Binder design against an ArsR/SmtB family transcription factor

The target is an ArsR/SmtB family transcription factor from the Terrabacteria group, possibly a single domain of it.

Target sequence: MEIASEIFRMLSDPTRIRIILALRMGELSVNHIADIVDKSPAAVSQHLAKMRLGKLVEARRHGTTMFYTLADEHATHLVTEAVFQAEHALDDAPRHHAIEHAAE

Starting minibinder: MSEEEFEKYLEFAEELVQLFNTIFAVAEEELRKRPGISDEEIKRAKKKGFRNFLRYQLKYLFPDSEFTDEDFDRFIDKVKDKL

Here is the predicted structure of the unmutated complex.
């Protein structure tokens, strides 16, 4: 549970949540991420550095530009599921499909 | 389930609270832009959302374990002050 606790602590930052969601679309540069999450490139770069240390993202250089991708399937899954449940909790007109399979 | 198993799953639930609170705080900013939304509706939505999030995570990580609605009532009761 201690490794899971470190991942949860790393992910308990609103900007980092938004960065993960942006990177679900694919590989992005720092400037691209900054535009998507509406933060300065400097702020995003600081978050990405910490997330890279925590192995949540990977960096790849192409020319003079650094590109980032998601590197941790478990951490990504945690974030995407929590977002889904938060969004459903906010929507009074449910669009959910109920997972009510008959006992088979 | 044994009390030892319950405490183990409760520790996991407690770790998830911080993550969910962070995500819900982001979602709450958008929800409060809706006209007529009340604090009580947000509070109820948060508790419902976390319950479903916890259910999904426990099923994902412990697929051979069975969890009843009573188990989730106990988990939520134990963490409600932190939500």
């Amino acid at each position: 549970m201690e490794i899971a606790s470190e991942i949860f602590r790393m992910l308990s930052d609103p900007t980092r949540i938004r960065i993960i969601l942006a990177l679900r679309m694919g590989e992005l540069s720092v400037n691209h991420i900054a535009d998507i999450v509406d933060k300065s490139p400097a702020a995003v770069s600081q978050h990405l550095a910490k997330m890279r240390l925590g192995k949540l993202v990977e960096a790849r250089r192409h020319g003079t530009t650094m590109f980032y991708t998601l590197a941790d399937e478990h951490a990504t899954h945690l974030v995407t599921e929590a977002v889904f449940q938060a969004e459903h909790a906010l929507d009074d007109a449910p669009r959910h499909h109920a997972i009510e399979h008959a006992a088979e | 389930m044994s009390e030892e198993e319950f405490e183990k799953y409760l520790e996991f639930a407690e770790e998830l609270v911080q993550l969910f609170n962070t995500i819900f705080a982001v979602a709450e900013e958008e929800l409060r832009k809706r006209p007529g939304i009340s604090d009580e509706e947000i509070k109820r939505a948060k508790k419902k959302g976390f319950r479903n999030f916890l259910r999904y995570q426990l099923k994902y990580l412990f697929p051979d374990s069975e969890f009843t609605d009573e188990d989730f009532d106990r988990f939520i009761d134990k963490v409600k002050d932190k939500l």

All structures and effects on binding described here come from computational prediction, and none from laboratory measurement.

1. What happens when the binder's L61, a second-helix residue with no lasting target contact, is shortened by the edit L61A? Predicted binding is essentially unchanged, and the starting design remains the incumbent, the best design so far. A61 also stays clear of the target, while the neighbouring binder residue Y60 now rests against target H74. The leucine seems to contribute little.

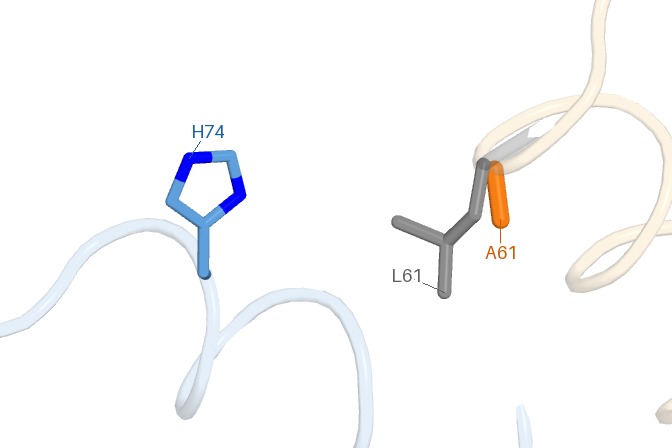
L61A near target H74, with the old side chain in gray, the new one in orange and target residues in blue. Dashes in these pictures mark polar contacts in a single prediction; the description keeps to bonds found in a majority of the models.

2. Is there room for G49F, where a glycine in the binder's second helix only grazes target Q85 and A89? Predicted binding is greatly reduced, and the variant has no reliable placement on the target. Glycine lets helices approach closely, so a phenyl ring here probably needs space that is unavailable.

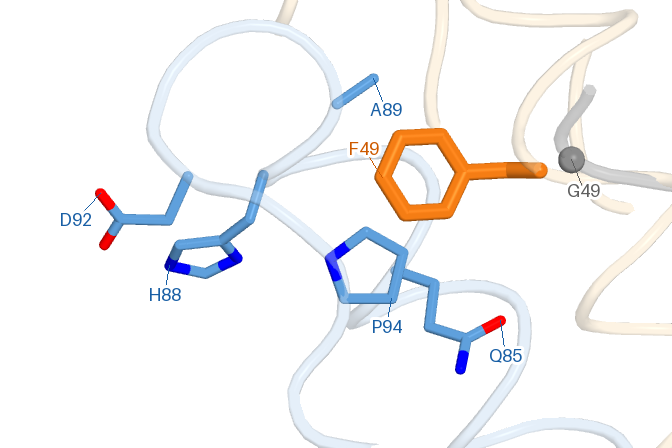
G49F with target Q85, H88, A89, D92 and P94.

3. How do F12Y, N52A, Y60Q and L61A fare together? In the binder's first helix, F12 lies against target M1 and F8. In the second, N52 meets target Q85, Y60 brushes target H74 and L61 has no steady partner. Predicted binding is improved, and this variant becomes the incumbent, carrying all four edits forward. Y12 keeps F8 but leaves M1, A52 still meets Q85, and Q60 and A61 make no lasting contact. Binder E30 gains a salt bridge to target R18, which may help. L61A was neutral alone, but the credit cannot be assigned to any single edit.

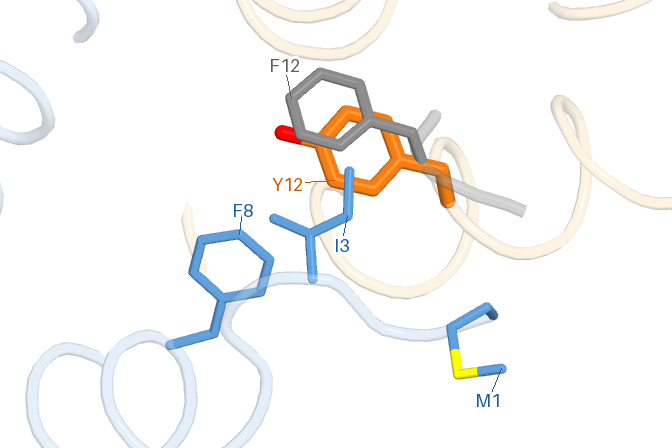
F12Y with target M1, I3 and F8.

4. What does K48S do to a position in the binder's second helix where lysine lies along target A89 and forms a salt bridge with target D92? The edit is predicted to be damaging. Serine barely reaches A89 and loses the charge pair. Farther off, binder Q18 gains target F8, but binder L16 loses it, and binder T22 leaves target S12 and D13. Lysine's length and positive tip probably both help seat the binder.

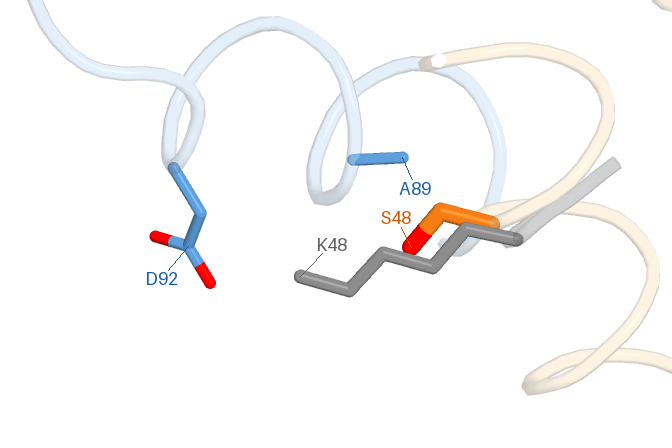
K48S with target A89 and D92.

5. Can the binder take L19Y, R34Y, E41M and K48Y at once? Its L19 nestles against target F8, L11 and L78, and its loop residue R34 skims target H97. E41 has no steady partner, while K48 engages target A89 and D92. Predicted binding is sharply reduced, with no trustworthy model of the complex. Crowding at position 19 and removal of the lysine's charge are plausible causes, though neither is isolated here.

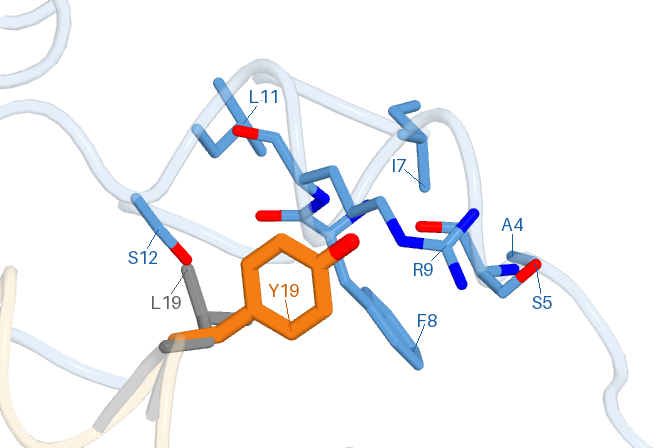
L19Y, with the variant overlaid on the earlier pose, beside target residues including F8, L11 and S12.

6. Does K8R matter, early in the binder's first helix, where lysine makes no persistent contact with the target? It is predicted to be tolerated, with little change, and the incumbent stays. Arginine preserves the positive charge and likewise finds no partner, which probably explains the indifference.

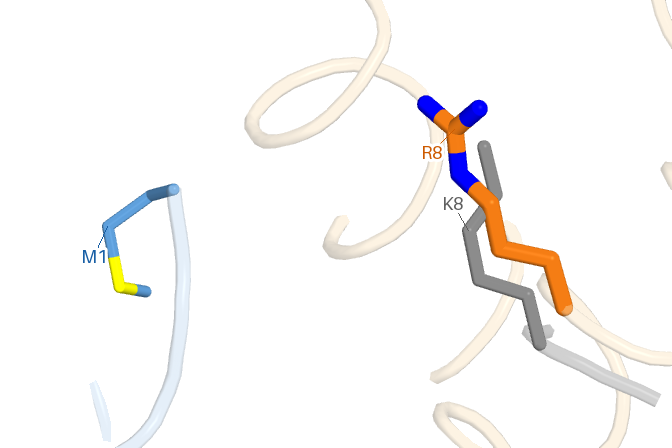
K8R near target M1.

7. What follows from adding a hydroxyl through F24Y, where the ring of the binder's F24 sits on target A86 and L90? Predicted binding is reduced. Y24 holds on to A86 but no longer meets L90. Both target side chains are hydrocarbon and offer no hydrogen bond, so the polar tip may be poorly accommodated.

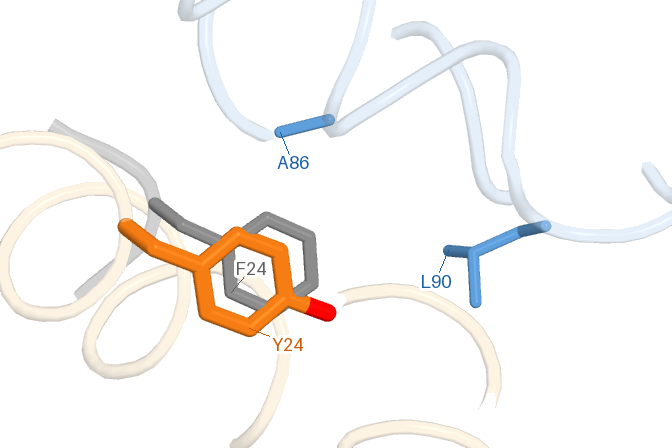
F24Y with target A86 and L90.

8. How does the binder's first helix respond to Y12W, E15Y, T22D and E29Y? Y12 and E15 both lean on target F8, T22 covers target S12, D13 and P14, and E29 forms a salt bridge with target R18. The combination is predicted to be severely damaging, and no dependable pose emerges. It brings larger rings toward F8, places a negative charge beside D13 and removes a partner of R18. Any of these could contribute.

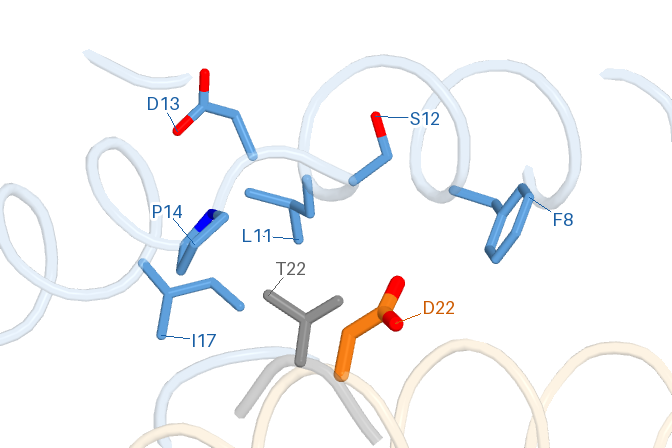
T22D with target F8, L11, S12, D13, P14 and I17.

9. What should we expect from E41A, given that this glutamate in the binder's second helix has no steady target contact? Predicted binding is reduced. A41 makes only glancing contact with target A93 and P94, and these contacts do not explain the loss. A residue can apparently matter without a persistent partner across the interface.

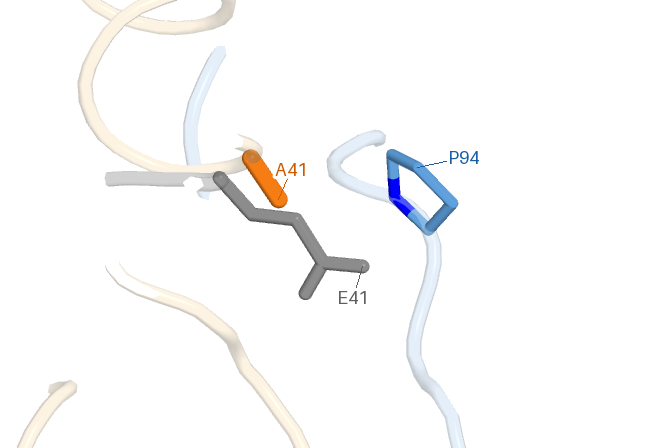
E41A near target P94.

10. What about K59R, which exchanges positive side chains at a second-helix position where the binder has no lasting target contact? Predicted binding stays about level, so the edit is not adopted. R59 does not engage the target either, and the two residues seem interchangeable here.

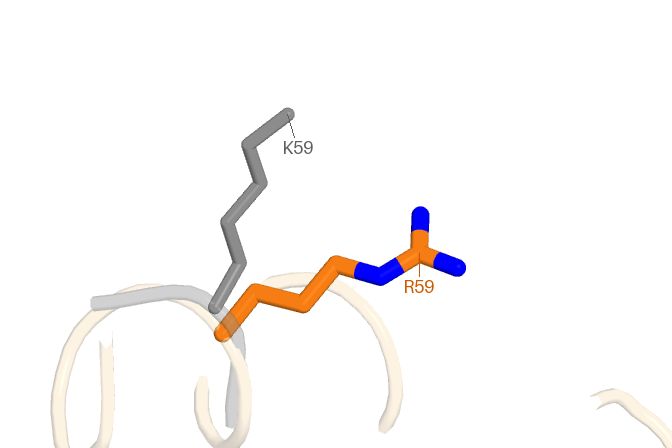
K59R, with no target residue close enough to be drawn.

11. What comes of combining L16Q, L19Q, K48A and F62L? Binder L16 touches target F8, L19 touches target F8, L11 and L78, and K48 engages target A89 and D92. The binder's loop residue F62 has no steady partner. Predicted binding is greatly reduced. The binder shifts, with Q16 off the target, Q19 keeping only F8, A48 grazing Q85, A86 and A89, and L62 still unengaged. Binder I37 and E41 now reach target L90, and binder A45 reaches target A86, but binder E15 loses F8 and T22 loses target D13 and P14. Polar amides on a nonpolar patch, together with the missing salt bridge, probably outweigh the new contacts.

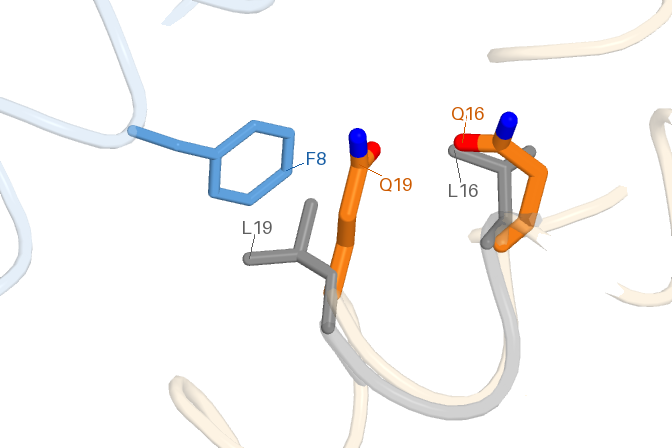
L19Q and L16Q near target F8, with the old binder overlaid on the new pose.

12. Can a charge take the place of the binder ring that covers target A86 and L90, as in F24E? The edit is predicted to be highly damaging, leaving no credible bound arrangement. A carboxylate against these side chains would give up water without gaining a partner, a likely reason why it fares worse than tyrosine.

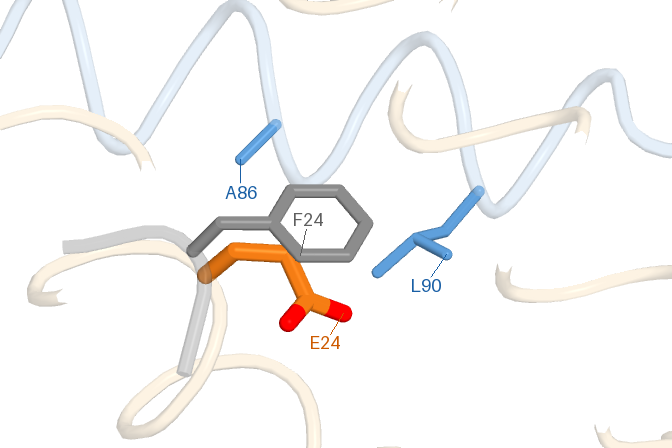
F24E with target A86 and L90.

13. How does F24Y behave in the company of L31V, G36A and A52V? Binder F24 rests on target A86 and L90, L31 also meets L90, the loop residue G36 has no steady partner, and A52 meets target Q85. Predicted binding is reduced. Y24 reaches both A86 and L90 this time, V31 and V52 retain their positions' partners, and A36 brushes target A98. The contacts offer little explanation. F24Y was unfavourable alone and may be so here, in which case its cost involves more than losing L90.

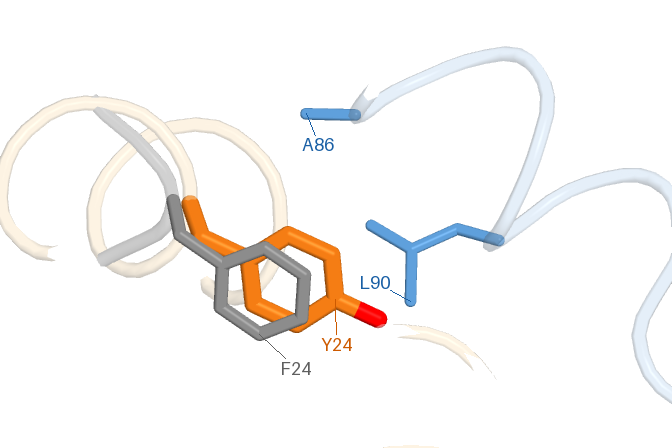
F24Y with target A86 and L90.

14. What results from L16I, Q18M, F24N and A61R? The binder's L16 lies on target F8, Q18 on target S12, and F24 on target A86 and L90, while A61 is unengaged. Predicted binding is steeply reduced, and the binder cannot be placed with confidence. A small polar asparagine at position 24 fits the pattern of the other replacements there, although the accompanying edits may share the blame.

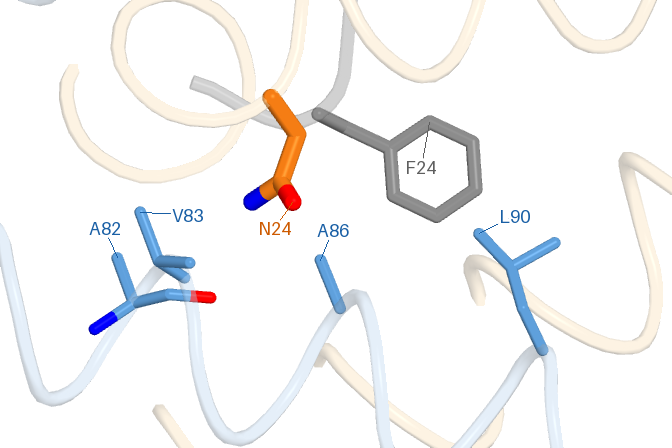
F24N, with the variant overlaid on the earlier pose, beside target A82, V83, A86 and L90.

15. What is the effect of trimming the binder's first helix with V26A, where valine touches target P14, I17 and R18? It is predicted to be strongly damaging. A26 retains only I17. Further along the helix, binder E15 and L16 lose target F8, and binder L19 loses target L11. Valine's branches seem to fill a space that steadies the whole helix on the target.

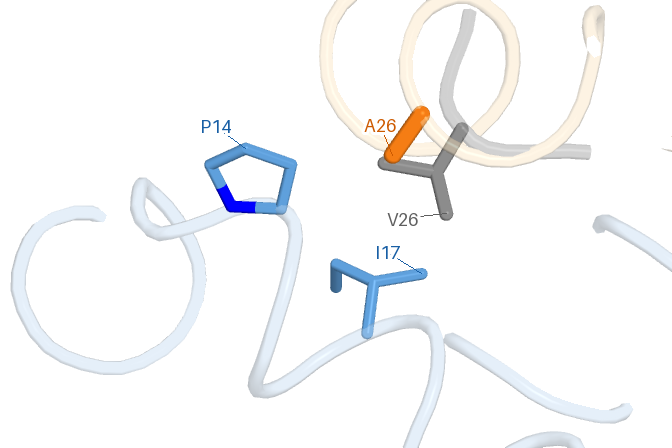
V26A near target P14 and I17, with the old binder overlaid on the new pose.

16. And what of trimming one turn earlier with I23V, where the binder's isoleucine sits among target I17, V79, A82 and V83? The edit is predicted to be strongly advantageous, and the variant becomes the incumbent. V23 keeps I17, A82 and V83 and gives up V79. The shorter contact list does not itself explain the gain. Perhaps isoleucine is slightly too large for this hollow, and valine lets the helix settle while staying nonpolar.

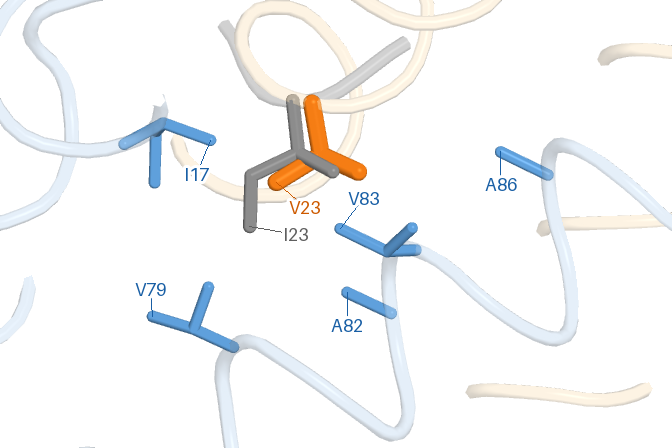
I23V with target I17, V79, A82, V83 and A86.

17. How does one more carbon affect the binder's V26, which still meets target P14, I17 and R18, in the edit V26I? Predicted binding is practically unchanged, and valine is retained. I26 has the same partners. Binder E15 gains a hydrogen bond to target S5, while binder E30 loses its salt bridge to R18, and these may offset each other. Either branched side chain appears to supply the bulk that alanine lacks.

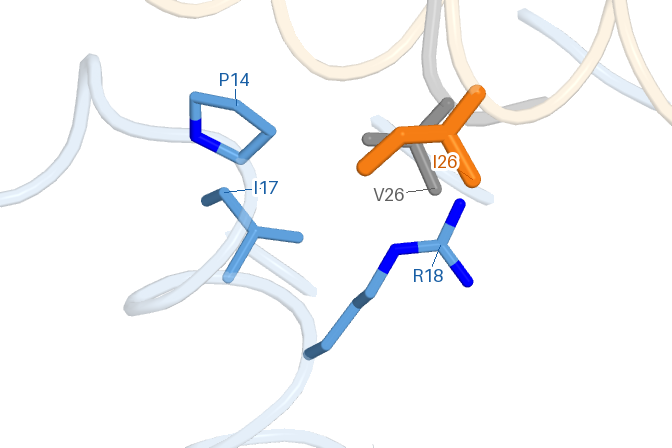
V26I with target P14, I17 and R18.

18. Where do L19N, T22Y, G49R and A61Y lead? Binder L19 lies against target L11 and L78 and forms a hydrogen bond involving backbone with target S12. T22 covers target S12, D13 and P14, G49 skims target Q85 and A89, and A61 has no steady partner. The set is predicted to be very damaging, and it yields no reliable complex. Bulk at position 49 recalls G49F, but polarity at 19 or a large ring at 22 could also be responsible.

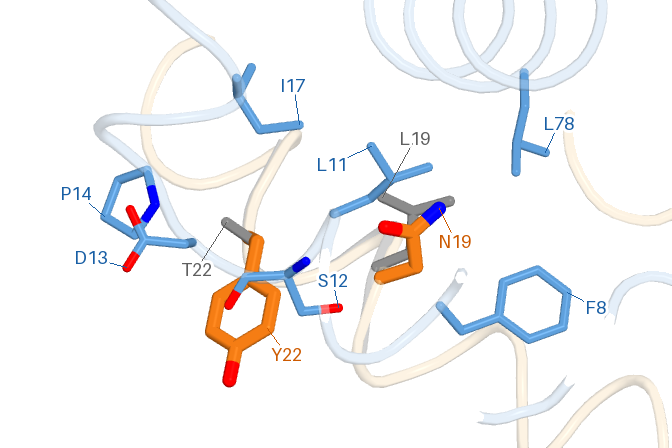
T22Y and L19N, with the variant overlaid on the earlier pose, beside target residues including L11, S12, D13, P14 and L78.

The best design overall is variant 16, which carries F12Y, I23V, N52A, Y60Q and L61A. Its predicted binding is greatly improved over the start, and its interface is modelled with confidence.

Final sequence: MSEEEFEKYLEYAEELVQLFNTVFAVAEEELRKRPGISDEEIKRAKKKGFRAFLRYQLKQAFPDSEFTDEDFDRFIDKVKDKL

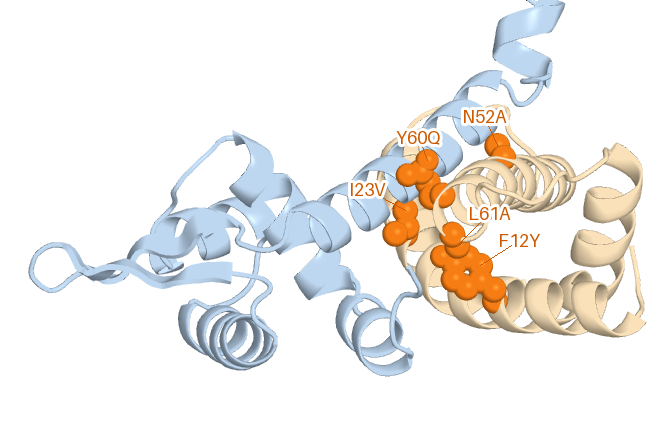
The whole final complex, with the target in pale blue, the binder in pale orange and side chains that differ from the start as orange spheres.

What does this target want from a binder? The predictions favor closely fitted nonpolar side chains along the binder's first helix. The clearest preferences are valine at 23 against target I17, A82 and V83, phenylalanine at 24 against A86 and L90, and valine or isoleucine at 26 against P14, I17 and R18. Binder L16 and L19 cover target F8, L11 and L78, and T22 covers S12 to P14. These are changed only in groups, so the case for keeping them is less direct.

In the binder's second helix, the predictions favor lysine at 48 opposite target D92, glycine at 49, and glutamate at 41, which lies against target P94 in the final model. That model also has binder F53 spanning target L78, E81, A82 and Q85, and binder E29 and E30 pairing with target R18, though none of these is tested alone. Binder positions 8, 59 and 61 accept the single edits tried. The predictions argue against polar or charged groups at 24, bulk at 49, shrinking 26 to alanine and removing the lysine at 48.